The surface of UPF0301 protein B7Y25_00995, from Pseudomonadota, mixes greasy side chains with charged ones and with backbone groups that would otherwise bond to water. A binder therefore faced the problem of covering the nonpolar parts without stranding the polar ones. All structures and outcomes here came from a structure prediction model, and real binding may differ.

The target sequence was: MKFLTIPLIFKKSKISVAEKHTKLKNFKRIDVMDTNGSLVGKFLVSTPHMEDSLFFKTIILICGQDEHGVVGLILNRPLDTPSLRDLLIELKLSTISSQASSRIYFGGPVDTSRGFVLHTPDYKGPDTLEMSVEGQEFCLTNRIDVLAHISEGRGPQKFLFLLGYTGWETSQLDQELRENTWLLTDGKKDFIFEKEVSSQWDTLYRDLKINPDCLFRESGRA

The starting design, a 94-residue minibinder, was: RRFRFRTRRRSRRRQRRLRRLFDEFAEVLEAFRRSDGGDPELRRRLIEIAEEIQEEAESWFFVLLFAYWFRRFFEDPGNEEALRRLLELVEEYR

Predicted complex (target, then binder):
């Protein structure tokens, strides 16, 4: 049986791989946040008081902050589809690299058509942002040409590829913290690239020696 | 509850064209689904609109995701997940 190919993304047999990489550089970074903020590198960890099922048992790395709020990336929500291999195929790039079988992660519900690569500092591009988690350097790149480098074996040693992000205005975050919807804690470097995500939330609470069921909604009633 | 950032800016002309394309896309997409993909004119129009959307969109990740979900739905109009994801993607980018 023969599958019909629909040449939608590349109706343009006229575009070379090099031209695709140039066109990919038009993808803009998020302008809102500074990676030097005091909350950057910390985790927001959902509690059992979380009512939005989108955030049940999530660990969020704060990766940007400014005077108006913070943005973060969910670390433990991989997608079943698409896979990284699926996207490389759409780009007509090699999928032979073992990194091509990596999962794509749901970084949050905002701008889910925007990609981010959270990665080790052995790779840096022109717009790569740097941050520290537990004294270790991590990088954030929102350029799609990192996919071409991964397919060529020139990508970062370790990475997560995430679609979308989440964020809070300062007053909203303060309110959600007072309501014990989130636990704010120092980031843990070993949780960033952990492949076994299904138990990460439970493991983090255990490592912190916090029973999440003992957290009270709204202020100070332990 | 959650804070959302919308930092990209498109020209007003490009934005108006994309809105028209997305509206027509949704209409043709639904007609294509109701015909179970069997109407050749709807197939042709759907491909044409999808190609115009790809040319007008300024996000490479949007174009990749759009092409991925469009292919899955176009090749199998009964794929309800592909339809839902495609419409969500368009609405989010709108």
């Amino acid at each position: 049986m023969k599958f019909l190919t629909i040449p939608l993304i590349f109706k343009k047999s006229k575009i070379s791989v090099a031209e695709k990489h140039t066109k990919l550089k038009n993808f803009k970074r998020i302008d809102v946040m500074d990676t030097n903020g005091s909350l950057v590198g910390k985790f927001l960890v959902s509690t059992p008081h979380m009512e939005d099922s989108l955030f049940f048992k999530t660990i969020i790395l704060i990766c940007g902050q400014d005077e108006h709020g913070v943005v973060g990336l969910i670390l433990n929500r991989p997608l079943d589809t698409p896979s990284l291999r699926d996207l490389l195929i759409e780009l007509k790039l090699s999928t032979i690299s073992s990194q091509a079988s990596s999962r794509i992660y749901f970084g949050g519900p905002v701008d889910t058509s925007r990609g981010f690569v959270l990665h080790t500092p052995d790779y840096k591009g022109p717009d790569t942002l740097e941050m520290s988690v537990e004294g270790q350097e991590f990088c954030l790149t929102n350029r799609i040409d990192v996919l071409a480098h991964i397919s060529e074996g020139r990508g970062p040693q370790k990475f997560l590829f995430l679609l979308g992000y989440t964020g809070w205005e300062t007053s909203q975050l303060d309110q959600e913290l007072r309501e014990n919807t989130w636990l704010l804690t120092d980031g843990k470097k070993d949780f960033i690239f952990e492949k076994e995500v299904s138990s990460q939330w439970d493991t983090l609470y255990r490592d912190l020696k916090i029973n999440p069921d003992c957290l009270f909604r709204e202020s100070g009633r332990a | 509850r959650r804070f959302r950032f919308r930092t990209r800016r498109r020209s007003r002309r490009r934005q108006r064209r994309l809105r028209r394309l997305f509206d027509e896309f949704a209409e043709v997409l639904e007609a294509f689904r109701r015909s179970d993909g069997g109407d050749p004119e709807l197939r042709r129009r759907l491909i044409e609109i999808a190609e115009e959307i790809q040319e007008e969109a300024e996000s490479w990740f949007f174009v990749l995701l759009f092409a991925y979900w469009f292919r899955r739905f176009f090749e199998d109009p009964g794929n309800e997940e592909a339809l839902r994801r495609l419409l969500e993607l368009v609405e989010e980018y709108r």

This design had no reliable placement on the target. Each variant was built on the best design so far, the incumbent, and compared with it.

The first variant combined W69S and E75D in the binder's third helix, where neither Trp69 nor Glu75 had assignable contacts. The pair was predicted to be harmful. The binder remained unplaced, so no contact could explain the result, and both edits were dropped.

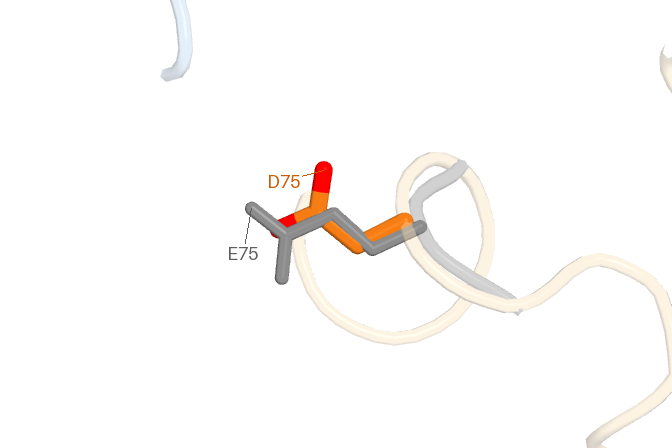
E75D with the old binder overlaid on the new pose, the old side chain gray and the new one orange; target residues, blue in these close-ups, are too distant to appear here. Throughout, dashed lines are the polar contacts of just the one model drawn; the discussion ignores those that don't recur across predictions.

R4I exchanged a charge for a branched hydrocarbon in the binder's N-terminal loop, where Arg4 had no known partner. The edit was predicted to be harmless, but no better. There was still no dependable pose to interpret, and the arginine stayed.

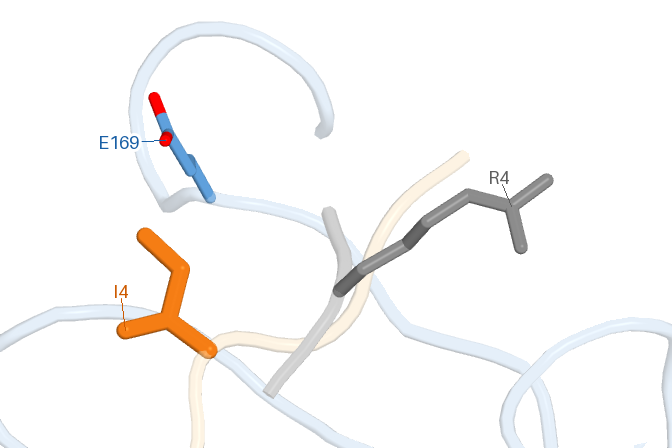
R4I near target Glu169, with the old binder overlaid on the new pose.

R1T and E92L removed charges from opposite ends of the binder, Arg1 in the loop and Glu92 in the fourth helix, neither with established contacts. Together they were predicted to destabilize the complex. The placement remained uncertain, leaving the cause open, and neither was kept.

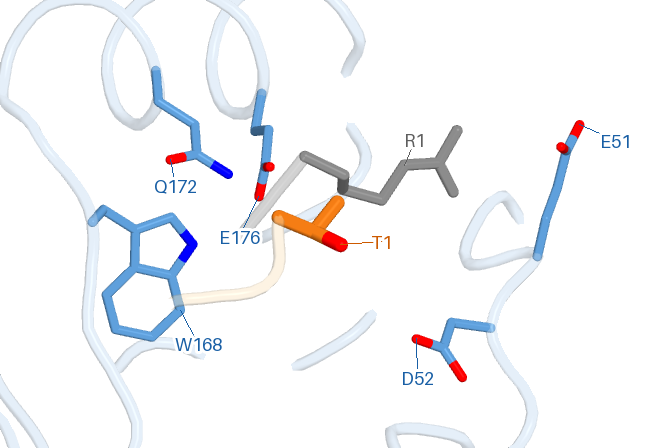
R1T with target Glu51, Asp52, Trp168, Gln172 and Glu176.

L64Q put an amide in place of the binder's Leu64, a third-helix residue whose partners were likewise unknown. The prediction was that this would be harmful. Losing nonpolar surface may have mattered, though without a trustworthy pose that was a guess. Leucine was retained.

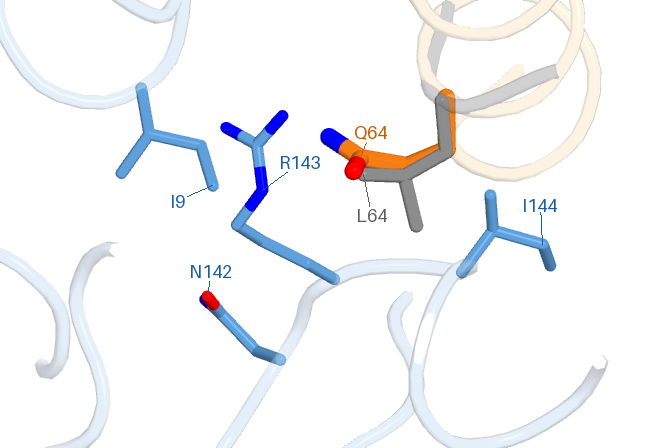
L64Q near target Ile9, Asn142, Arg143 and Ile144, with the old binder overlaid on the new pose.

R6P replaced Arg6, another binder loop residue without a defined partner. It was predicted to stabilize the complex, and became the incumbent. The binder now had a credible placement, with Pro6 against target Val32. Proline restricts backbone rotation, so it may have helped by holding the loop in a shape suited to the target.

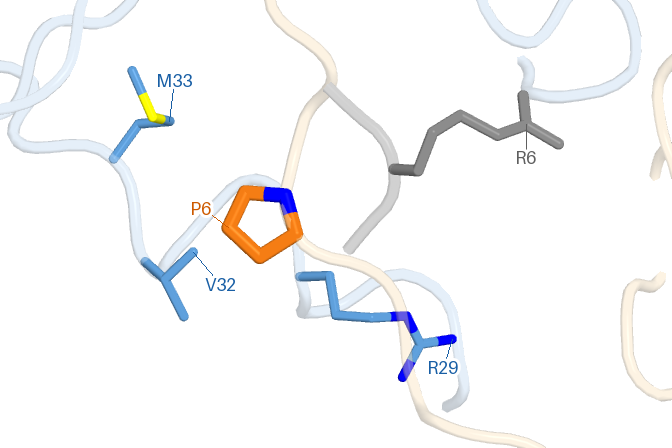
R6P near target Arg29, Val32 and Met33, with the old binder overlaid on the new pose.

R8K and L65Y came together. In the binder's loop, Arg8 only grazed target Arg29, while Leu65 in the third helix lay against target Ser113 and Leu163. This variant was predicted to be very harmful and was discarded. The defined pose vanished. A bulky, hydroxyl-bearing ring may not have fitted the leucine's space, but the lysine could also have contributed.

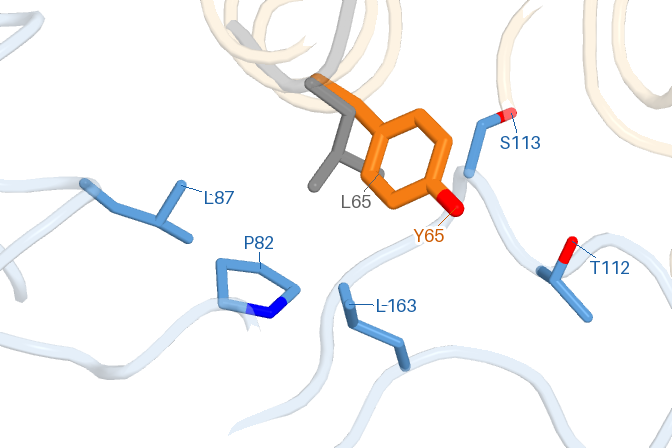
L65Y among target Pro82, Leu87, Thr112, Ser113 and Leu163, with the variant overlaid on the earlier pose.

W69V and E92A shortened two binder side chains. Trp69 had rested on target Thr81, and Glu92 had hydrogen-bonded to the backbone of target Asp111, close to that residue's own negative charge. A large destabilization was predicted, and the incumbent stood. The variant could no longer be placed reliably. Alanine removed the like charge but also the hydrogen bond, and valine offered less packing surface, so either loss might have been responsible.

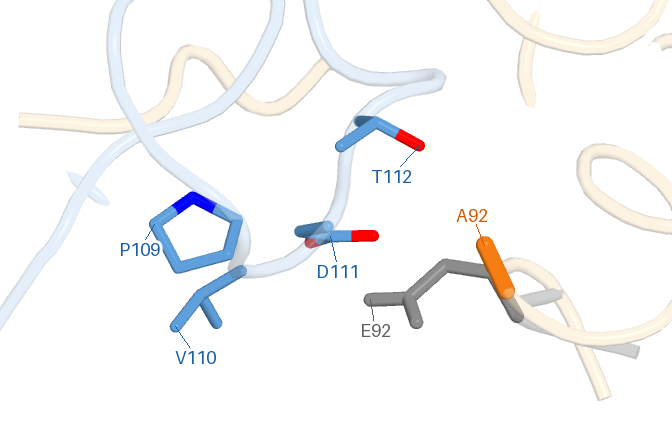
E92A near target Pro109, Val110, Asp111 and Thr112, with the variant overlaid on the earlier pose.

F3Y added a hydroxyl to the binder's Phe3, which touched target Met33, Asp66, His68, Val71, Gly167 and Trp168. With it came E75Q, at a glutamate that just brushed target Leu4 and Thr5. The pair was predicted to be helpful, and both were carried forward. Tyr3 lay on target Trp168 and Glu169 and made a backbone-to-backbone hydrogen bond with Gly167, while Gln75 met target Ile6. The binder's Arg1 gained packing on target Met50 and Trp168 and a backbone hydrogen bond involving Thr166, although binder Phe5 lost its packing on target Tyr165. The N-terminus seemed to have settled along the edge of a target strand, but neither edit could be credited alone.

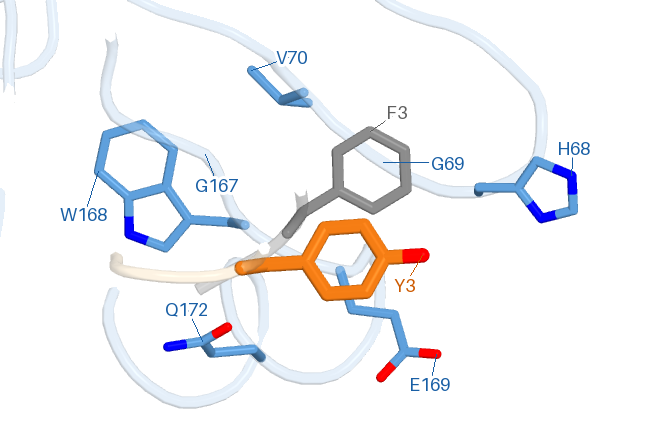
F3Y with target His68, Val70, Gly167, Trp168, Glu169 and Gln172.

T7L and F62L introduced leucines at the binder's Thr7, which lay against target Asp31, and Phe62, which lay against target Ser113. They were predicted to destabilize the complex severely and were not kept. No reliable pose survived. Putting hydrocarbon beside an aspartate and removing an aromatic ring from the third helix were both plausible causes.

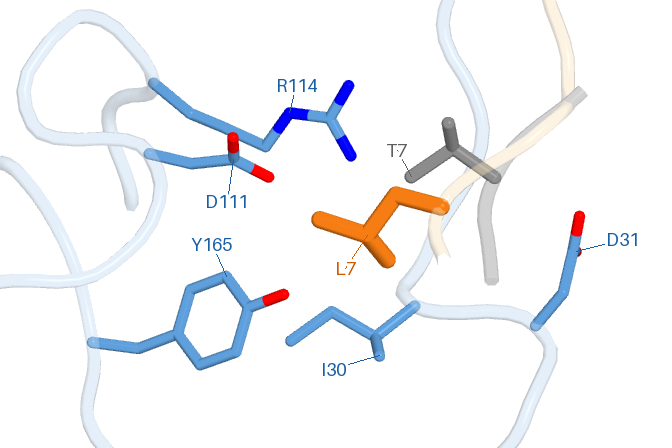
T7L with target Ile30, Asp31, Asp111, Arg114 and Tyr165.

R8K was next paired with Y93W. The binder's Arg8 lightly touched target Asn26, Ile30 and Asp31, and Tyr93, in the fourth helix, skimmed target Ser113. The predicted effect was strongly harmful, so the incumbent remained. Again the placement dissolved, which such faint contacts did little to explain. Lys8 had now appeared in two large setbacks, making it suspect, but it was never tested alone.

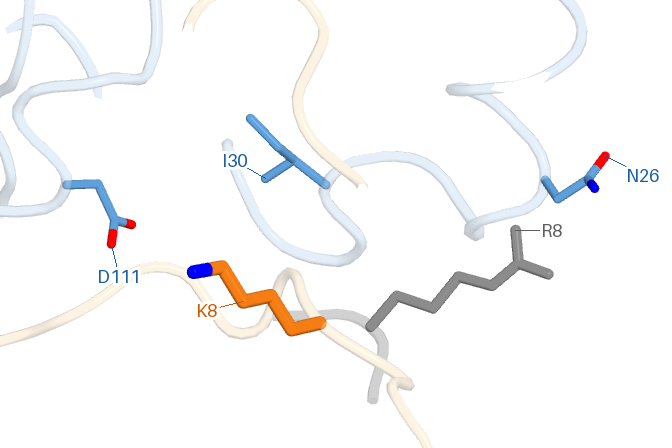
R8K with target Asn26, Ile30 and Asp111.

F61M and F62M swapped adjacent rings in the binder's third helix for flexible thioethers. Phe61 had sat among target Gly115, Arg143, Ile144 and Phe161, and Phe62 against Ser113. The variant was predicted to destabilize the complex and was set aside. Met62 kept target Ser113, while Met61 reached Ser113, Arg114, Gly115, Phe161 and Leu163 but left Arg143 and Ile144. Among other shifts, binder Leu65 lost target Leu87. Slender chains probably filled this region less well than rigid rings.

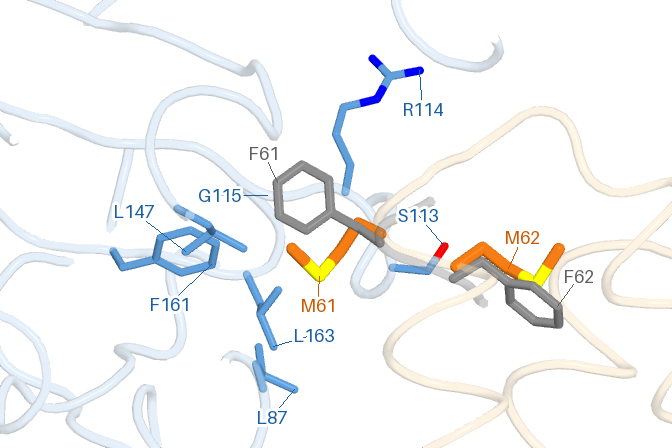
F61M and F62M with target Leu87, Ser113, Arg114, Gly115, Leu147, Phe161 and Leu163.

F61W changed only the binder's Phe61, in the same pocket of target Gly115, Arg143, Ile144 and Phe161. Tryptophan was predicted to be helpful, and this variant took over as incumbent. Trp61 held on to target Gly115, Ile144 and Phe161, added Arg114 and Leu147, and hydrogen-bonded to the backbone of Asn142, though binder Phe62 slipped off target Ser113. The indole probably suited the pocket because it combined a broad nonpolar face with an NH donor, which both phenylalanine and methionine lack.

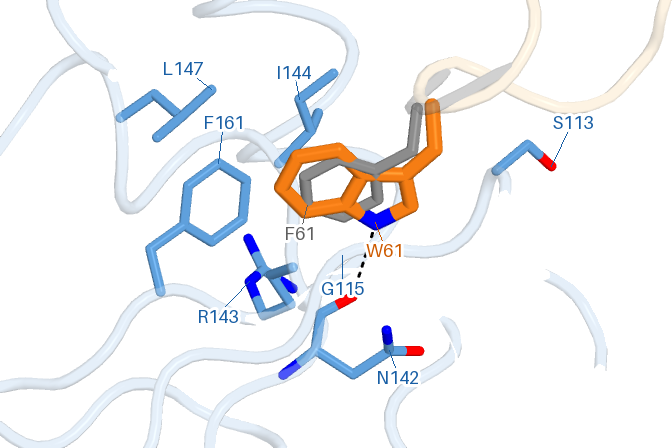
F61W with target Ser113, Gly115, Asn142, Arg143, Ile144, Leu147 and Phe161.

L89I and E92Q both lay in the binder's fourth helix. Leu89 touched target Ser113, and Glu92 hydrogen-bonded to the backbones of target Asp111 and Thr112 and to the Thr112 side chain. Together the edits were predicted to stabilize the complex, and both were adopted. Ile89 still touched Ser113, while Gln92 kept the bonds to Thr112 and traded the Asp111 backbone for that of Pro109. Unlike leucine or alanine, glutamine could shed the charge near Asp111 and still form hydrogen bonds. That was a likely benefit, although the isoleucine may have shared in the gain.

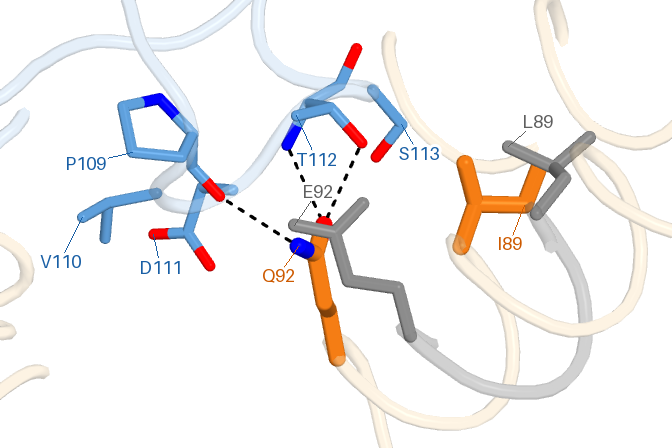
E92Q and L89I with target Pro109, Val110, Asp111, Thr112 and Ser113.

I47F enlarged the binder's Ile47, a second-helix residue with no persistent target contact, and I89L restored leucine where Ile89 touched target Ser113. This combination was predicted to be harmful and was dropped. Phe47 reached target Lys2 and Leu4, Leu89 kept Ser113, and binder Phe62 regained it. However, the salt bridges from binder Arg1 to target Glu176 and from binder Arg4 to target Asp111 disappeared, as did the packing of binder Trp60 on target Phe10. The new contacts apparently did not repay those losses, whichever edit caused them.

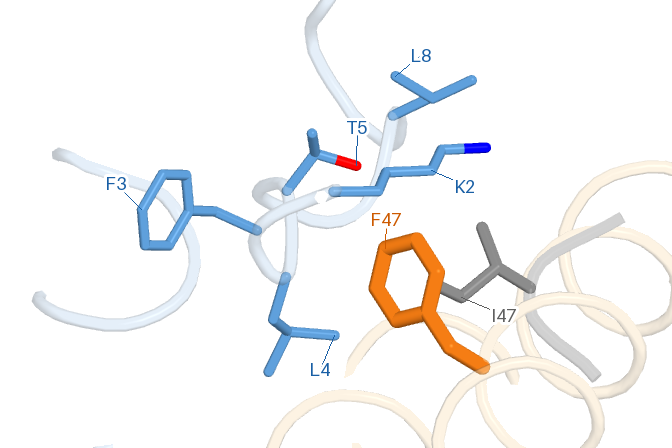
I47F with target Lys2, Phe3, Leu4, Thr5 and Leu8.

Y68F removed the hydroxyl from the binder's Tyr68, a third-helix residue that lay on target Pro82, Asp86 and Leu87 and hydrogen-bonded to Asp86. The edit was predicted to be harmless, with no gain, so tyrosine stayed. Phe68 kept that packing and added target Thr81, while the Asp86 bond was lost, along with one from binder Glu81 to target Thr81. The ring seemed to matter more than its hydroxyl.

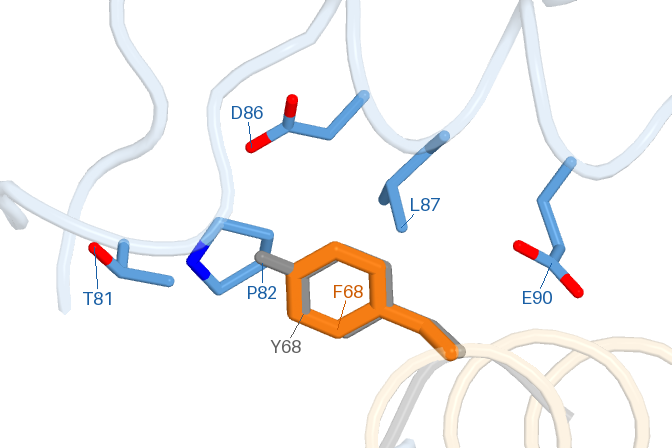
Y68F with target Thr81, Pro82, Asp86, Leu87 and Glu90.

V63N made a polar residue of the binder's Val63, which was in marginal contact with target Phe10. The predicted stability of the complex hardly changed, and the incumbent was retained. Asn63 found no lasting partner, and binder Phe5 lost its contact with target Val70. Position 63 probably lay too near the rim of the interface to contribute much.

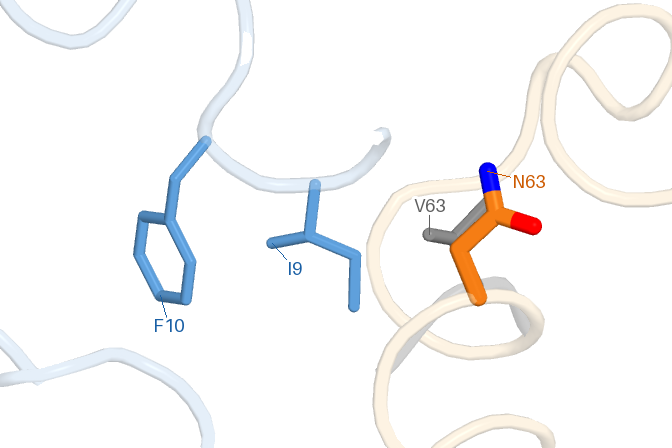
V63N with target Ile9 and Phe10.

F70L trimmed the binder's Phe70, a third-helix residue that made no consistent contact with the target. It was predicted to destabilize the complex, and phenylalanine was kept. Leu70 found no partner either. Elsewhere, binder Ile89 lost target Ser113, while binder Ser59 and Trp60 picked up target Phe27 and Lys20, respectively. Direct contacts did not explain the outcome; the ring may have supported the binder's own helical packing.

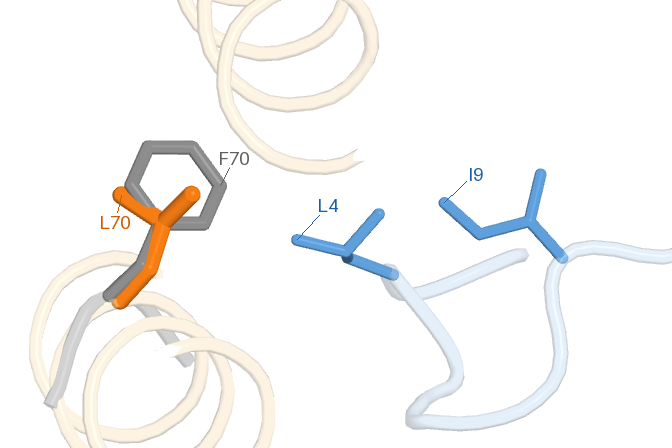
F70L with target Leu4 and Ile9.

The best design overall carried F3Y, R6P, F61W, E75Q, L89I and E92Q. It was predicted to form a far more stable complex than the starting design, with a confidently modelled interface.

Its sequence was: RRYRFPTRRRSRRRQRRLRRLFDEFAEVLEAFRRSDGGDPELRRRLIEIAEEIQEEAESWWFVLLFAYWFRRFFQDPGNEEALRRLLEIVEQYR

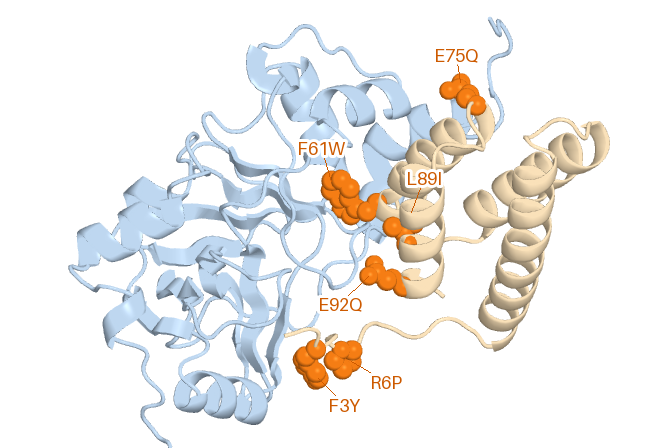
The whole final complex, with the target pale blue, the binder pale orange and side chains that differ from the start as orange spheres.

Taken together, the predictions favored a binder that engaged this target in three regions. In the N-terminal loop, binder residues 1 to 3 paired their backbone with target Gly167, with tyrosine at 3 lying on Trp168 and proline at 6 probably steadying the loop. Arginines at 1 and 2 met target Asp52, the first also reaching Glu176. Arg4 met target Asp111, although its importance went unproven.

The binder's third helix supplied the main nonpolar surface. The clearest preference was for tryptophan at 61, filling the pocket by target Ile144, Leu147 and Phe161 and bonding to the Asn142 backbone. Leucines at 64 and 65 covered target Leu87, and either tyrosine or phenylalanine served at 68. In the fourth helix, the predictions favored isoleucine at 89 together with a neutral, hydrogen-bonding glutamine at 92, facing the target loop from Pro109 to Ser113.

The predictions argued against glutamine at binder position 64 and leucine at 70. With less certainty, because those edits came in pairs, they also disfavored giving up the rings at 61, 62 and 69, enlarging 47, 65 or 93, placing lysine at 8, and leaving 92 without a polar side chain.